# Mutating a nanobody against a RIO kinase

The target was a sequence from the serine protein kinase RIO of Thermoprotei, possibly a single domain, and the binder was a 122-residue nanobody. Every structure here was predicted, and each verdict on binding was computed from the modelled interface, not measured.

Target: MVKLVEKIRMELNKHEIELLDIYRYNSSKGSGRTYDTFRVAYGGNVFLVKFDKVKEAMSLDEIVKRIVEEVGAK

Starting nanobody: QVQLQESGGGLVQAGGSLRLSCAASGTISSDDVMGWYRQAPGKERELVAGITRDGYTFYADSVKGRFTISRDNAKNTVYLQMNSLKPEDTAVYYCAVQKFPDTRSGRGYHYWGQGTQVTVSS

Modelled complex:
Amino acid sequence: MVKLVEKIRMELNKHEIELLDIYRYNSSKGSGRTYDTFRVAYGGNVFLVKFDKVKEAMSLDEIVKRIVEEVGAK
Amino acid sequence: QVQLQESGGGLVQAGGSLRLSCAASGTISSDDVMGWYRQAPGKERELVAGITRDGYTFYADSVKGRFTISRDNAKNTVYLQMNSLKPEDTAVYYCAVQKFPDTRSGRGYHYWGQGTQVTVSS
């Protein structure tokens, strides 16, 4: 079974985007909601893509589409 | 504000090695990436290697297996060990700190060193 991170990596590679790392943070406000930030490389640049929830609470397509849009990939 | 001081460049024969150093003054935050870029004549500046504050490393495909980035957090210093150098590695190498100014997504912005020349003769 392919893990979610590897599915994301494989889909991003189709867009020439390299997944570098994923960081999980807690909000300092309220009940301490958790969210993920992706670090990716595209076109010789490093980007952060910050979500307002964890990757397990999103679909693969939702994650990939947002990252593709953020870095300006095709 | 961040100021960067590179050292260690020079002339070396193909197959040789060099070690670059870059000392950073100023505050380095947990999201910041320290790294090395290079620019050959007539080409755009390109990422070579980066390292996060917690030690996660990444490399351009062209240097994987030959270059190693590391950092000394106590000194706010980043190093690039360059092995098996090729003439196509000839470039000005820039130390950089990539900062991300808020909670927004994006590329952020860079502070740059002045660069150090690496020349690899055949």

Numbering runs sequentially along each chain, without an antibody scheme, and all mutations are in the nanobody.

The starting design sat across the target's β-strands. In CDR1, Asp31 formed a salt bridge with target Lys50, and Val33 rested on target Arg39. In CDR2, Tyr56 and Phe58 covered target Leu20. CDR3 followed the target strand from Asn45 to Lys50, with its Ser105 reaching Arg66 and Glu70 on a target helix.

Step 1. Phe100Leu/Thr103Tyr/Ser105Asp ranked worse than the starting design, which was kept. Phe100 had lain against target Leu48, Thr103 had grazed target Lys50, and Ser105 had hydrogen-bonded to the target's Arg66 and Lys50 backbone. The variant could not be placed reliably, leaving its contacts unknown.

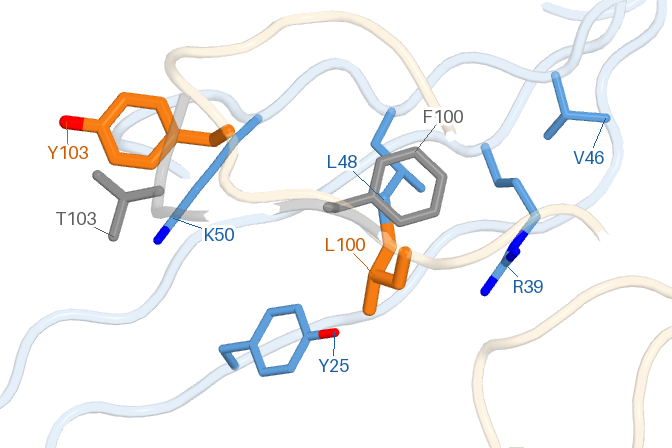
Phe100Leu/Thr103Tyr near target Tyr25, Leu48 and Lys50, with old side chains in gray, new ones in orange and target residues in blue. Each close-up shows one of several predicted models, with close polar atoms joined by dashes; the description keeps to bonds found in a majority of the models.

Step 2. Arg107Pro ranked about the same and was not adopted. Arginine had touched target Asn45 and Phe47, whereas proline met only Phe47. The long, charged side chain seemed dispensable at this stage.

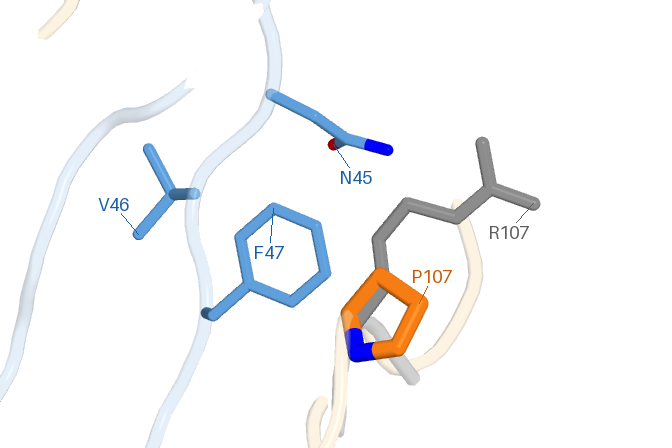
Arg107Pro beside target Asn45, Val46 and Phe47.

Step 3. With Val33Ile/Asp102Pro/His110Tyr, predicted affinity rose, making this the working design. Residue 33 shifted from target Arg39 to the hydrophobic Val46, and Tyr110 gained a hydrogen bond to target Asn45, where histidine had made no steady contact. These gains may have outweighed two lost backbone hydrogen bonds, from residue 102 to target Lys50 and from Asp31 to target Arg39.

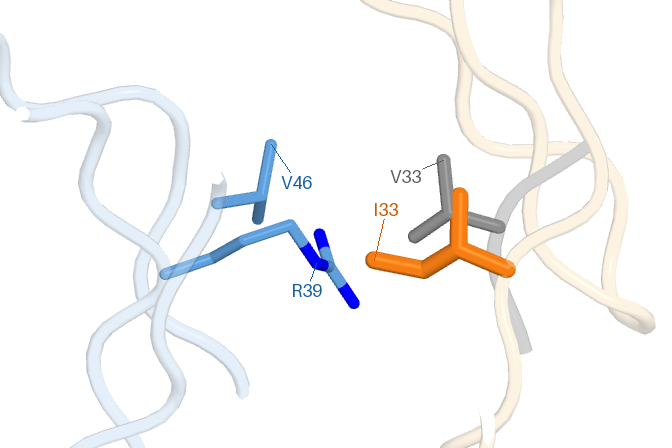
Val33Ile with target Arg39 and Val46.

Step 4. Tyr56Phe/Phe58His/Pro102Ser/Gly106Arg ranked lower, with no dependable pose. It removed the Tyr56 hydroxyl, which had bonded to the backbone of target Leu20, and made the Phe58 ring over target Leu20 and Val46 more polar. It also added bulk where Gly106 paired with the target's Leu48 backbone. Any of these could have hurt.

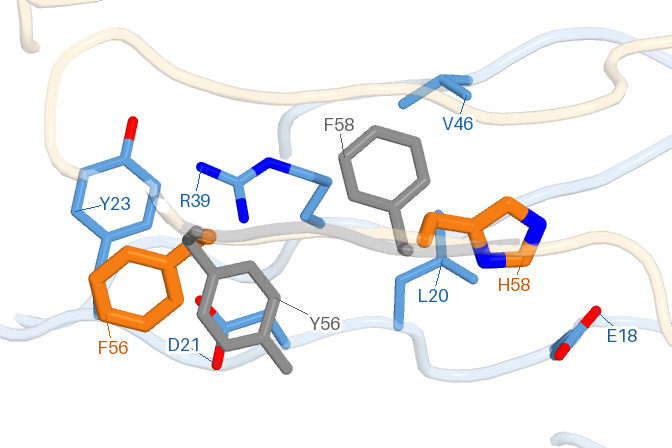
Tyr56Phe/Phe58His laid onto the earlier pose, near target Leu20, Asp21 and Val46.

Step 5. Phe100Leu alone weakened predicted binding and left the pose uncertain. Phenylalanine had rested on target Leu48, and leucine, though also hydrophobic, probably could not replace its broad ring. This mutation may have been enough to explain step 1.

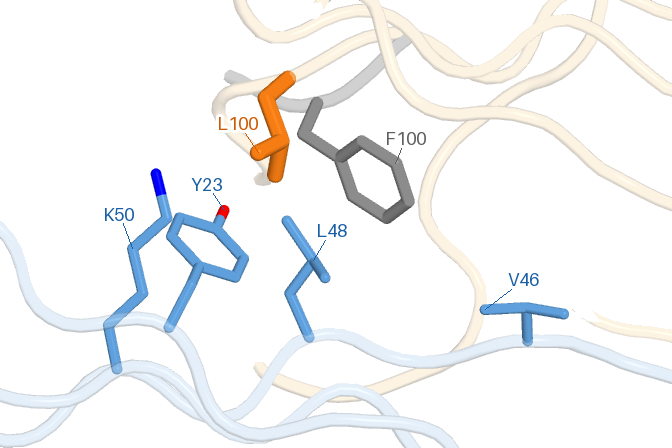
Phe100Leu overlaid on the earlier pose, with target Val46, Leu48 and Lys50.

Step 6. Asp54Arg/Gln98Ile ranked far higher and became the working design. Isoleucine gave up glutamine's hydrogen bond to the backbone of target Val46 but still pressed against that residue, plausibly a better nonpolar match. Arg54 only brushed target Tyr23. Elsewhere, framework Tyr37 gained a hydrogen bond to the backbone of target Gly44, and Ile33 returned to target Arg39. Asp31 regained its bond to that arginine but lost target Leu48 and the Lys50 salt bridge. Neither mutation was tested alone.

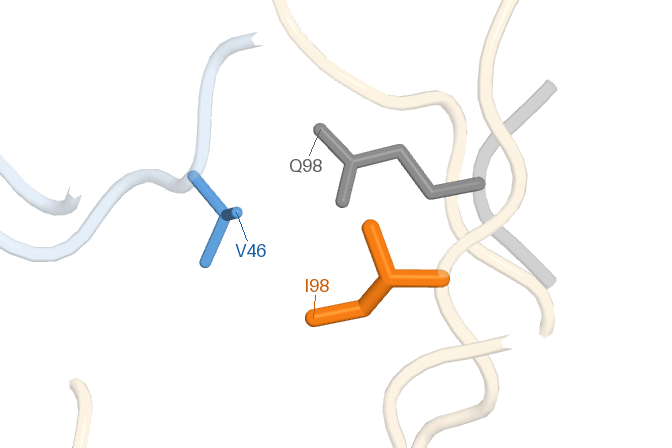
Gln98Ile next to target Val46.

Step 7. Predicted affinity fell sharply with Arg53Phe/Tyr56Trp/Gly106Pro. Residue 53 made no steady contact in either form. Trp56 traded a hydrogen bond to target Glu18 for one to the Leu20 backbone, while Pro106 kept its bond to target Leu48 and added contact with Phe47 and Glu70. However, the framework's Tyr37 and Leu47 lost target Gly44, and Phe58 lost target Ala41, suggesting that the larger residues had shifted the nanobody.

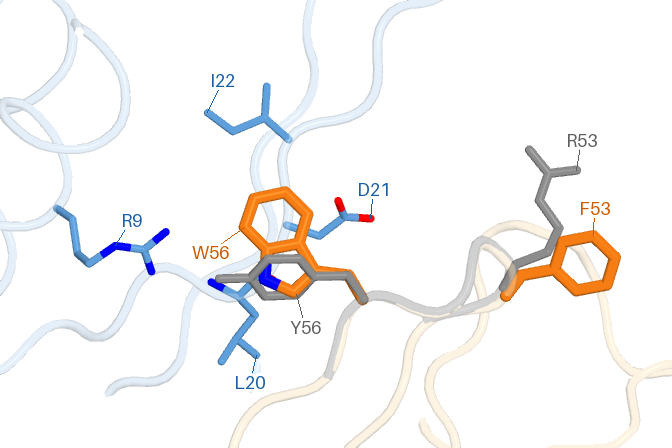
Tyr56Trp/Arg53Phe near target Leu20, Asp21 and Ile22, with the old binder laid onto the new pose.

Step 8. Asp31Ile was expected to be a stronger binder and was carried forward. Its backbone kept the hydrogen bond to target Arg39, and the new side chain settled against target Tyr23. With the salt bridge already gone, exchanging a charge for hydrophobic contact with a ring probably cost little.

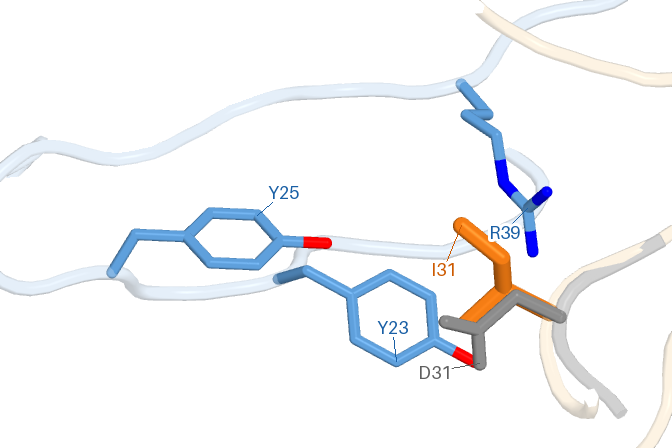
Asp31Ile among target Tyr23, Tyr25 and Arg39.

Step 9. Ile31Gln/Ile33Asp/Ser105Glu/Arg107Leu ranked far worse and yielded no trustworthy pose. Polar residues replaced the isoleucines on target Tyr23 and Arg39, an acid replaced the serine beside target Glu70, and leucine could not make arginine's side-chain hydrogen bond to target Asn45. Lost packing and charge repulsion were both plausible causes.

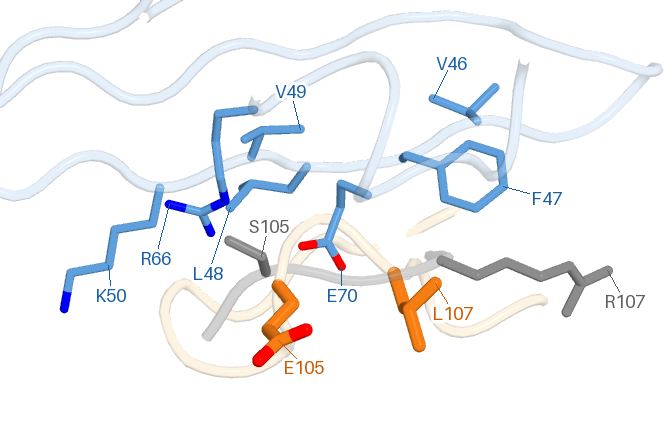
Ser105Glu/Arg107Leu laid onto the earlier pose, near target Phe47, Lys50, Arg66 and Glu70.

Step 10. Gly55His/Thr57Lys left predicted binding essentially unchanged, so the working design stayed. Thr57 had only skimmed target Glu18, and neither new side chain found a steady partner.

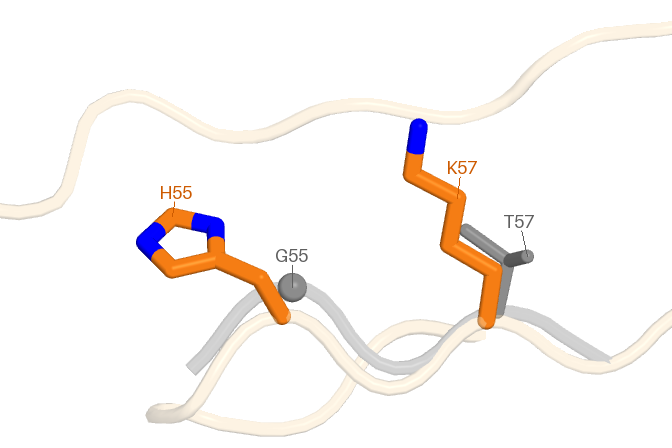
Thr57Lys/Gly55His, with no target residue close enough to draw.

Step 11. Thr103Val ranked lower, even though valine lay more firmly against target Lys50 than threonine had. The two are similar in size, so the hydroxyl may have suited this charged neighborhood better, but the contacts did not explain the drop.

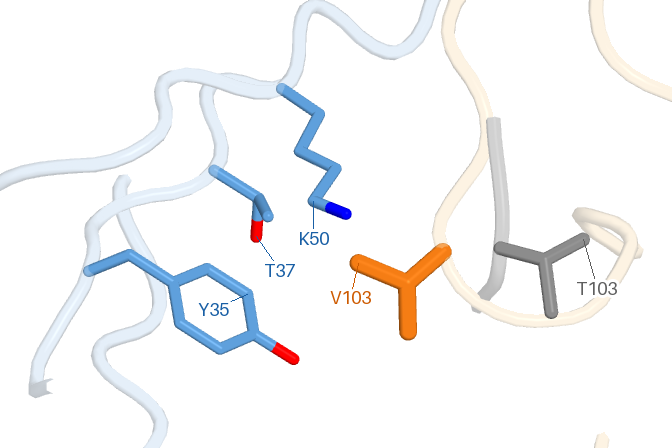
Thr103Val beside target Tyr35, Thr37 and Lys50.

Step 12. Tyr56Pro/Gly106Asn was expected to be a much weaker binder, and its position was unresolved. Proline removed a ring that had covered target Glu18 and Leu20, along with the hydroxyl bonded to Glu18. Asparagine may also have crowded the backbone pairing with target Leu48.

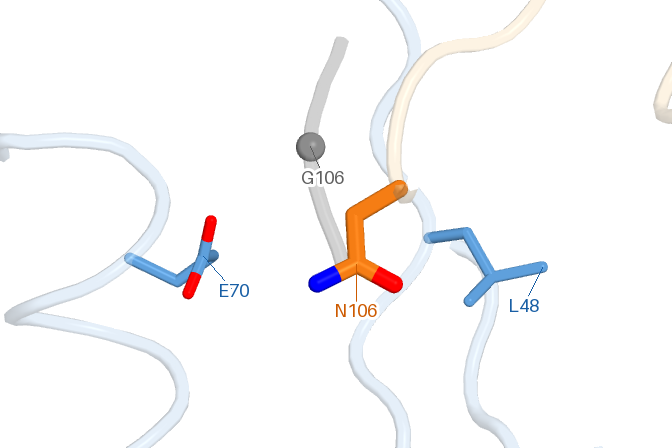
Gly106Asn overlaid on the earlier pose, with target Leu48 and Glu70.

Step 13. Phe58Ser/Ser105Thr ranked far lower, without a reliable pose. Serine was probably too small and polar to cover target Leu20, Ala41 and Val46 as Phe58 had. Threonine kept a hydroxyl at 105, though its extra methyl may have fitted poorly near target Lys50 and Arg66.

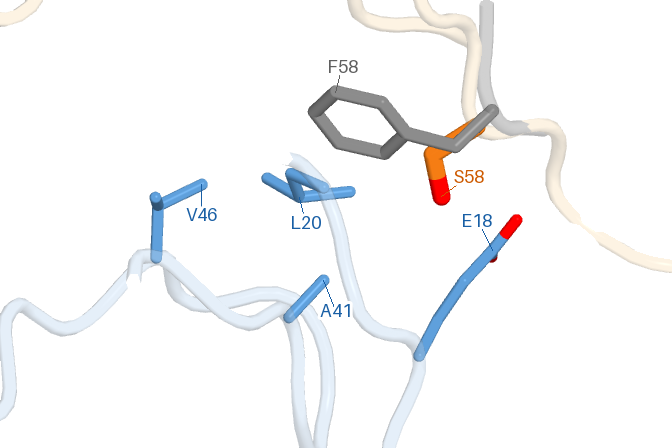
Phe58Ser laid onto the earlier pose, facing target Leu20, Ala41 and Val46.

Step 14. For Phe58Glu/Pro102Val/Arg107Leu, predicted binding was much weaker and the pose unclear. Glutamate would have brought a charge to that same hydrophobic patch, near the target's acidic Glu18. Pro102 had made little contact, but losing Arg107's bond to target Asn45 could also have contributed.

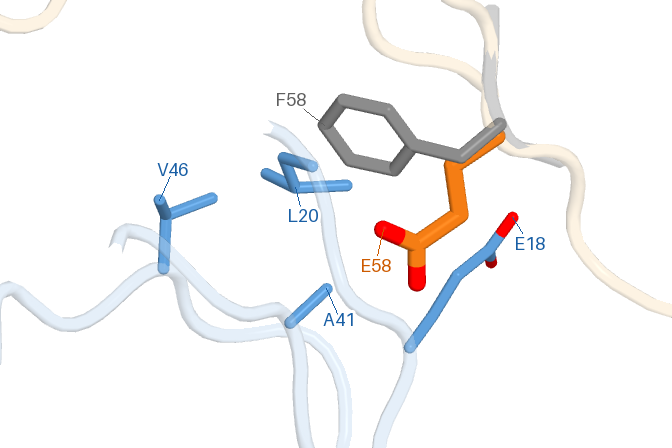
Phe58Glu overlaid on the earlier pose, with target Glu18, Leu20, Ala41 and Val46.

Step 15. Gly106Trp by itself ranked far worse and could not be docked with confidence. Glycine had formed a backbone-to-backbone hydrogen bond with target Leu48. Such a close approach probably left no room for an indole ring.

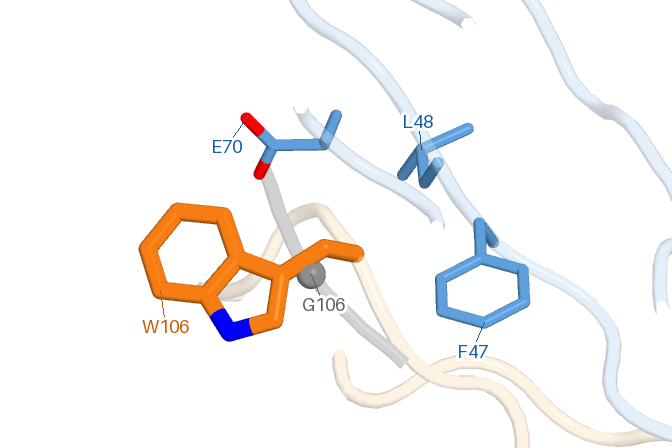
Gly106Trp near target Phe47, Leu48 and Glu70.

Step 16. Ile33Val/Arg54Asp/Gly106Val/Tyr109Asp brought a steep fall in predicted affinity, again without a settled pose. Residues 54 and 109 had held no steady contacts, while Ile33 had leaned on target Arg39. Valine at 106 was a likely cause, since every replacement of that glycine had appeared in a lower-ranked design.

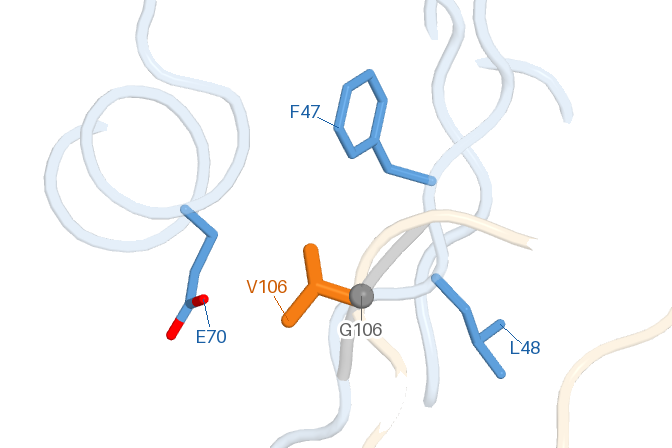
Gly106Val with target Phe47, Leu48 and Glu70.

Step 17. Gly55His/Thr57Lys/Pro101Asp/Tyr109Asp ranked far better and became the working design. Residues 55 and 109 stayed off the target, and 57 and 101 still only grazed target Glu18 and Leu48, respectively. The new contacts came from Pro102, which met target Tyr25 and formed a backbone hydrogen bond to target Tyr35. Since the first two mutations had been neutral in step 10, the CDR3 pair may have helped by reshaping the loop, though it was not tested separately.

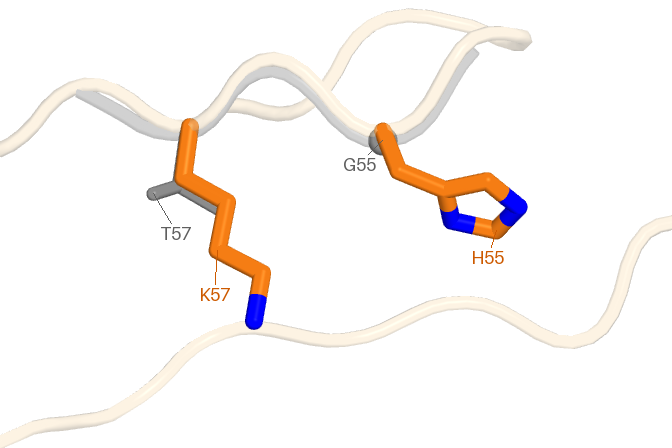
Thr57Lys/Gly55His, with no target residue within drawing range.

Step 18. Ile31Met/Arg54Gln/Phe58Val ranked worse and was set aside. Met31 lay on target Arg39 instead of Tyr23, and Gln54 hydrogen-bonded to that tyrosine, which Arg54 had by now been resting against. Val58 touched target Glu18 and Leu20 but no longer reached Ala41 or Val46. Tyr56 gained a bond to target Arg9, while Pro102 lost its bond to target Tyr35. The new polar contacts apparently did not offset the losses.

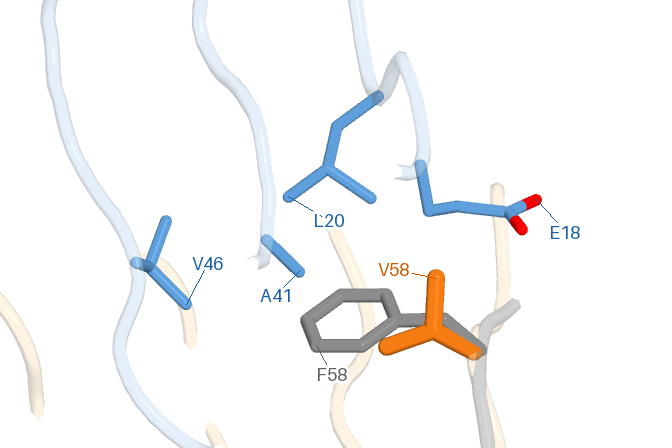
Phe58Val with target Glu18, Leu20, Ala41 and Val46.

The best design overall came from step 17. It combined the mutations of steps 3, 6, 8 and 17, had a confidently predicted interface, and ranked far above the start.

Final nanobody: QVQLQESGGGLVQAGGSLRLSCAASGTISSIDIMGWYRQAPGKERELVAGITRRHYKFYADSVKGRFTISRDNAKNTVYLQMNSLKPEDTAVYYCAVIKFDPTRSGRGDYYWGQGTQVTVSS

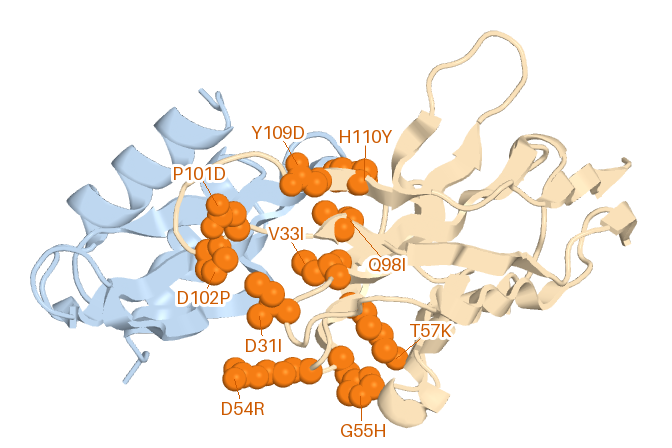
The final complex, with the target in pale blue, the nanobody in pale orange and side chains that differ from the start as orange spheres.

The predictions favored hydrophobic cover for this target's strands. The nanobody's Phe58 lay over target Leu20, Ala41 and Val46, and its Phe100 spanned target Arg39 and Val46 through Leu48. Isoleucines at 31, 33 and 98 met target Tyr23, Arg39 and Val46, respectively. Single mutations supported the aromatic ring at 100 and the isoleucine at 31, while the case for the others came from combined changes.

They also favored a CDR3 lying close along the target's backbone, with Gly106 bonded to target Leu48, Gly108 and Tyr110 to target Val46, and a small, polar Ser105 to target Lys50 and Arg66. Around the edges, the nanobody's Tyr56 bonded to target Glu18, Tyr37 to target Gly44 and Pro102 to target Tyr35.

The changes to avoid, by these predictions, were bulk at 106, leucine at 100, valine at 103 and probably small or polar residues at 58. Extra contact at one position was no guarantee of a higher rank, especially when contacts elsewhere were lost.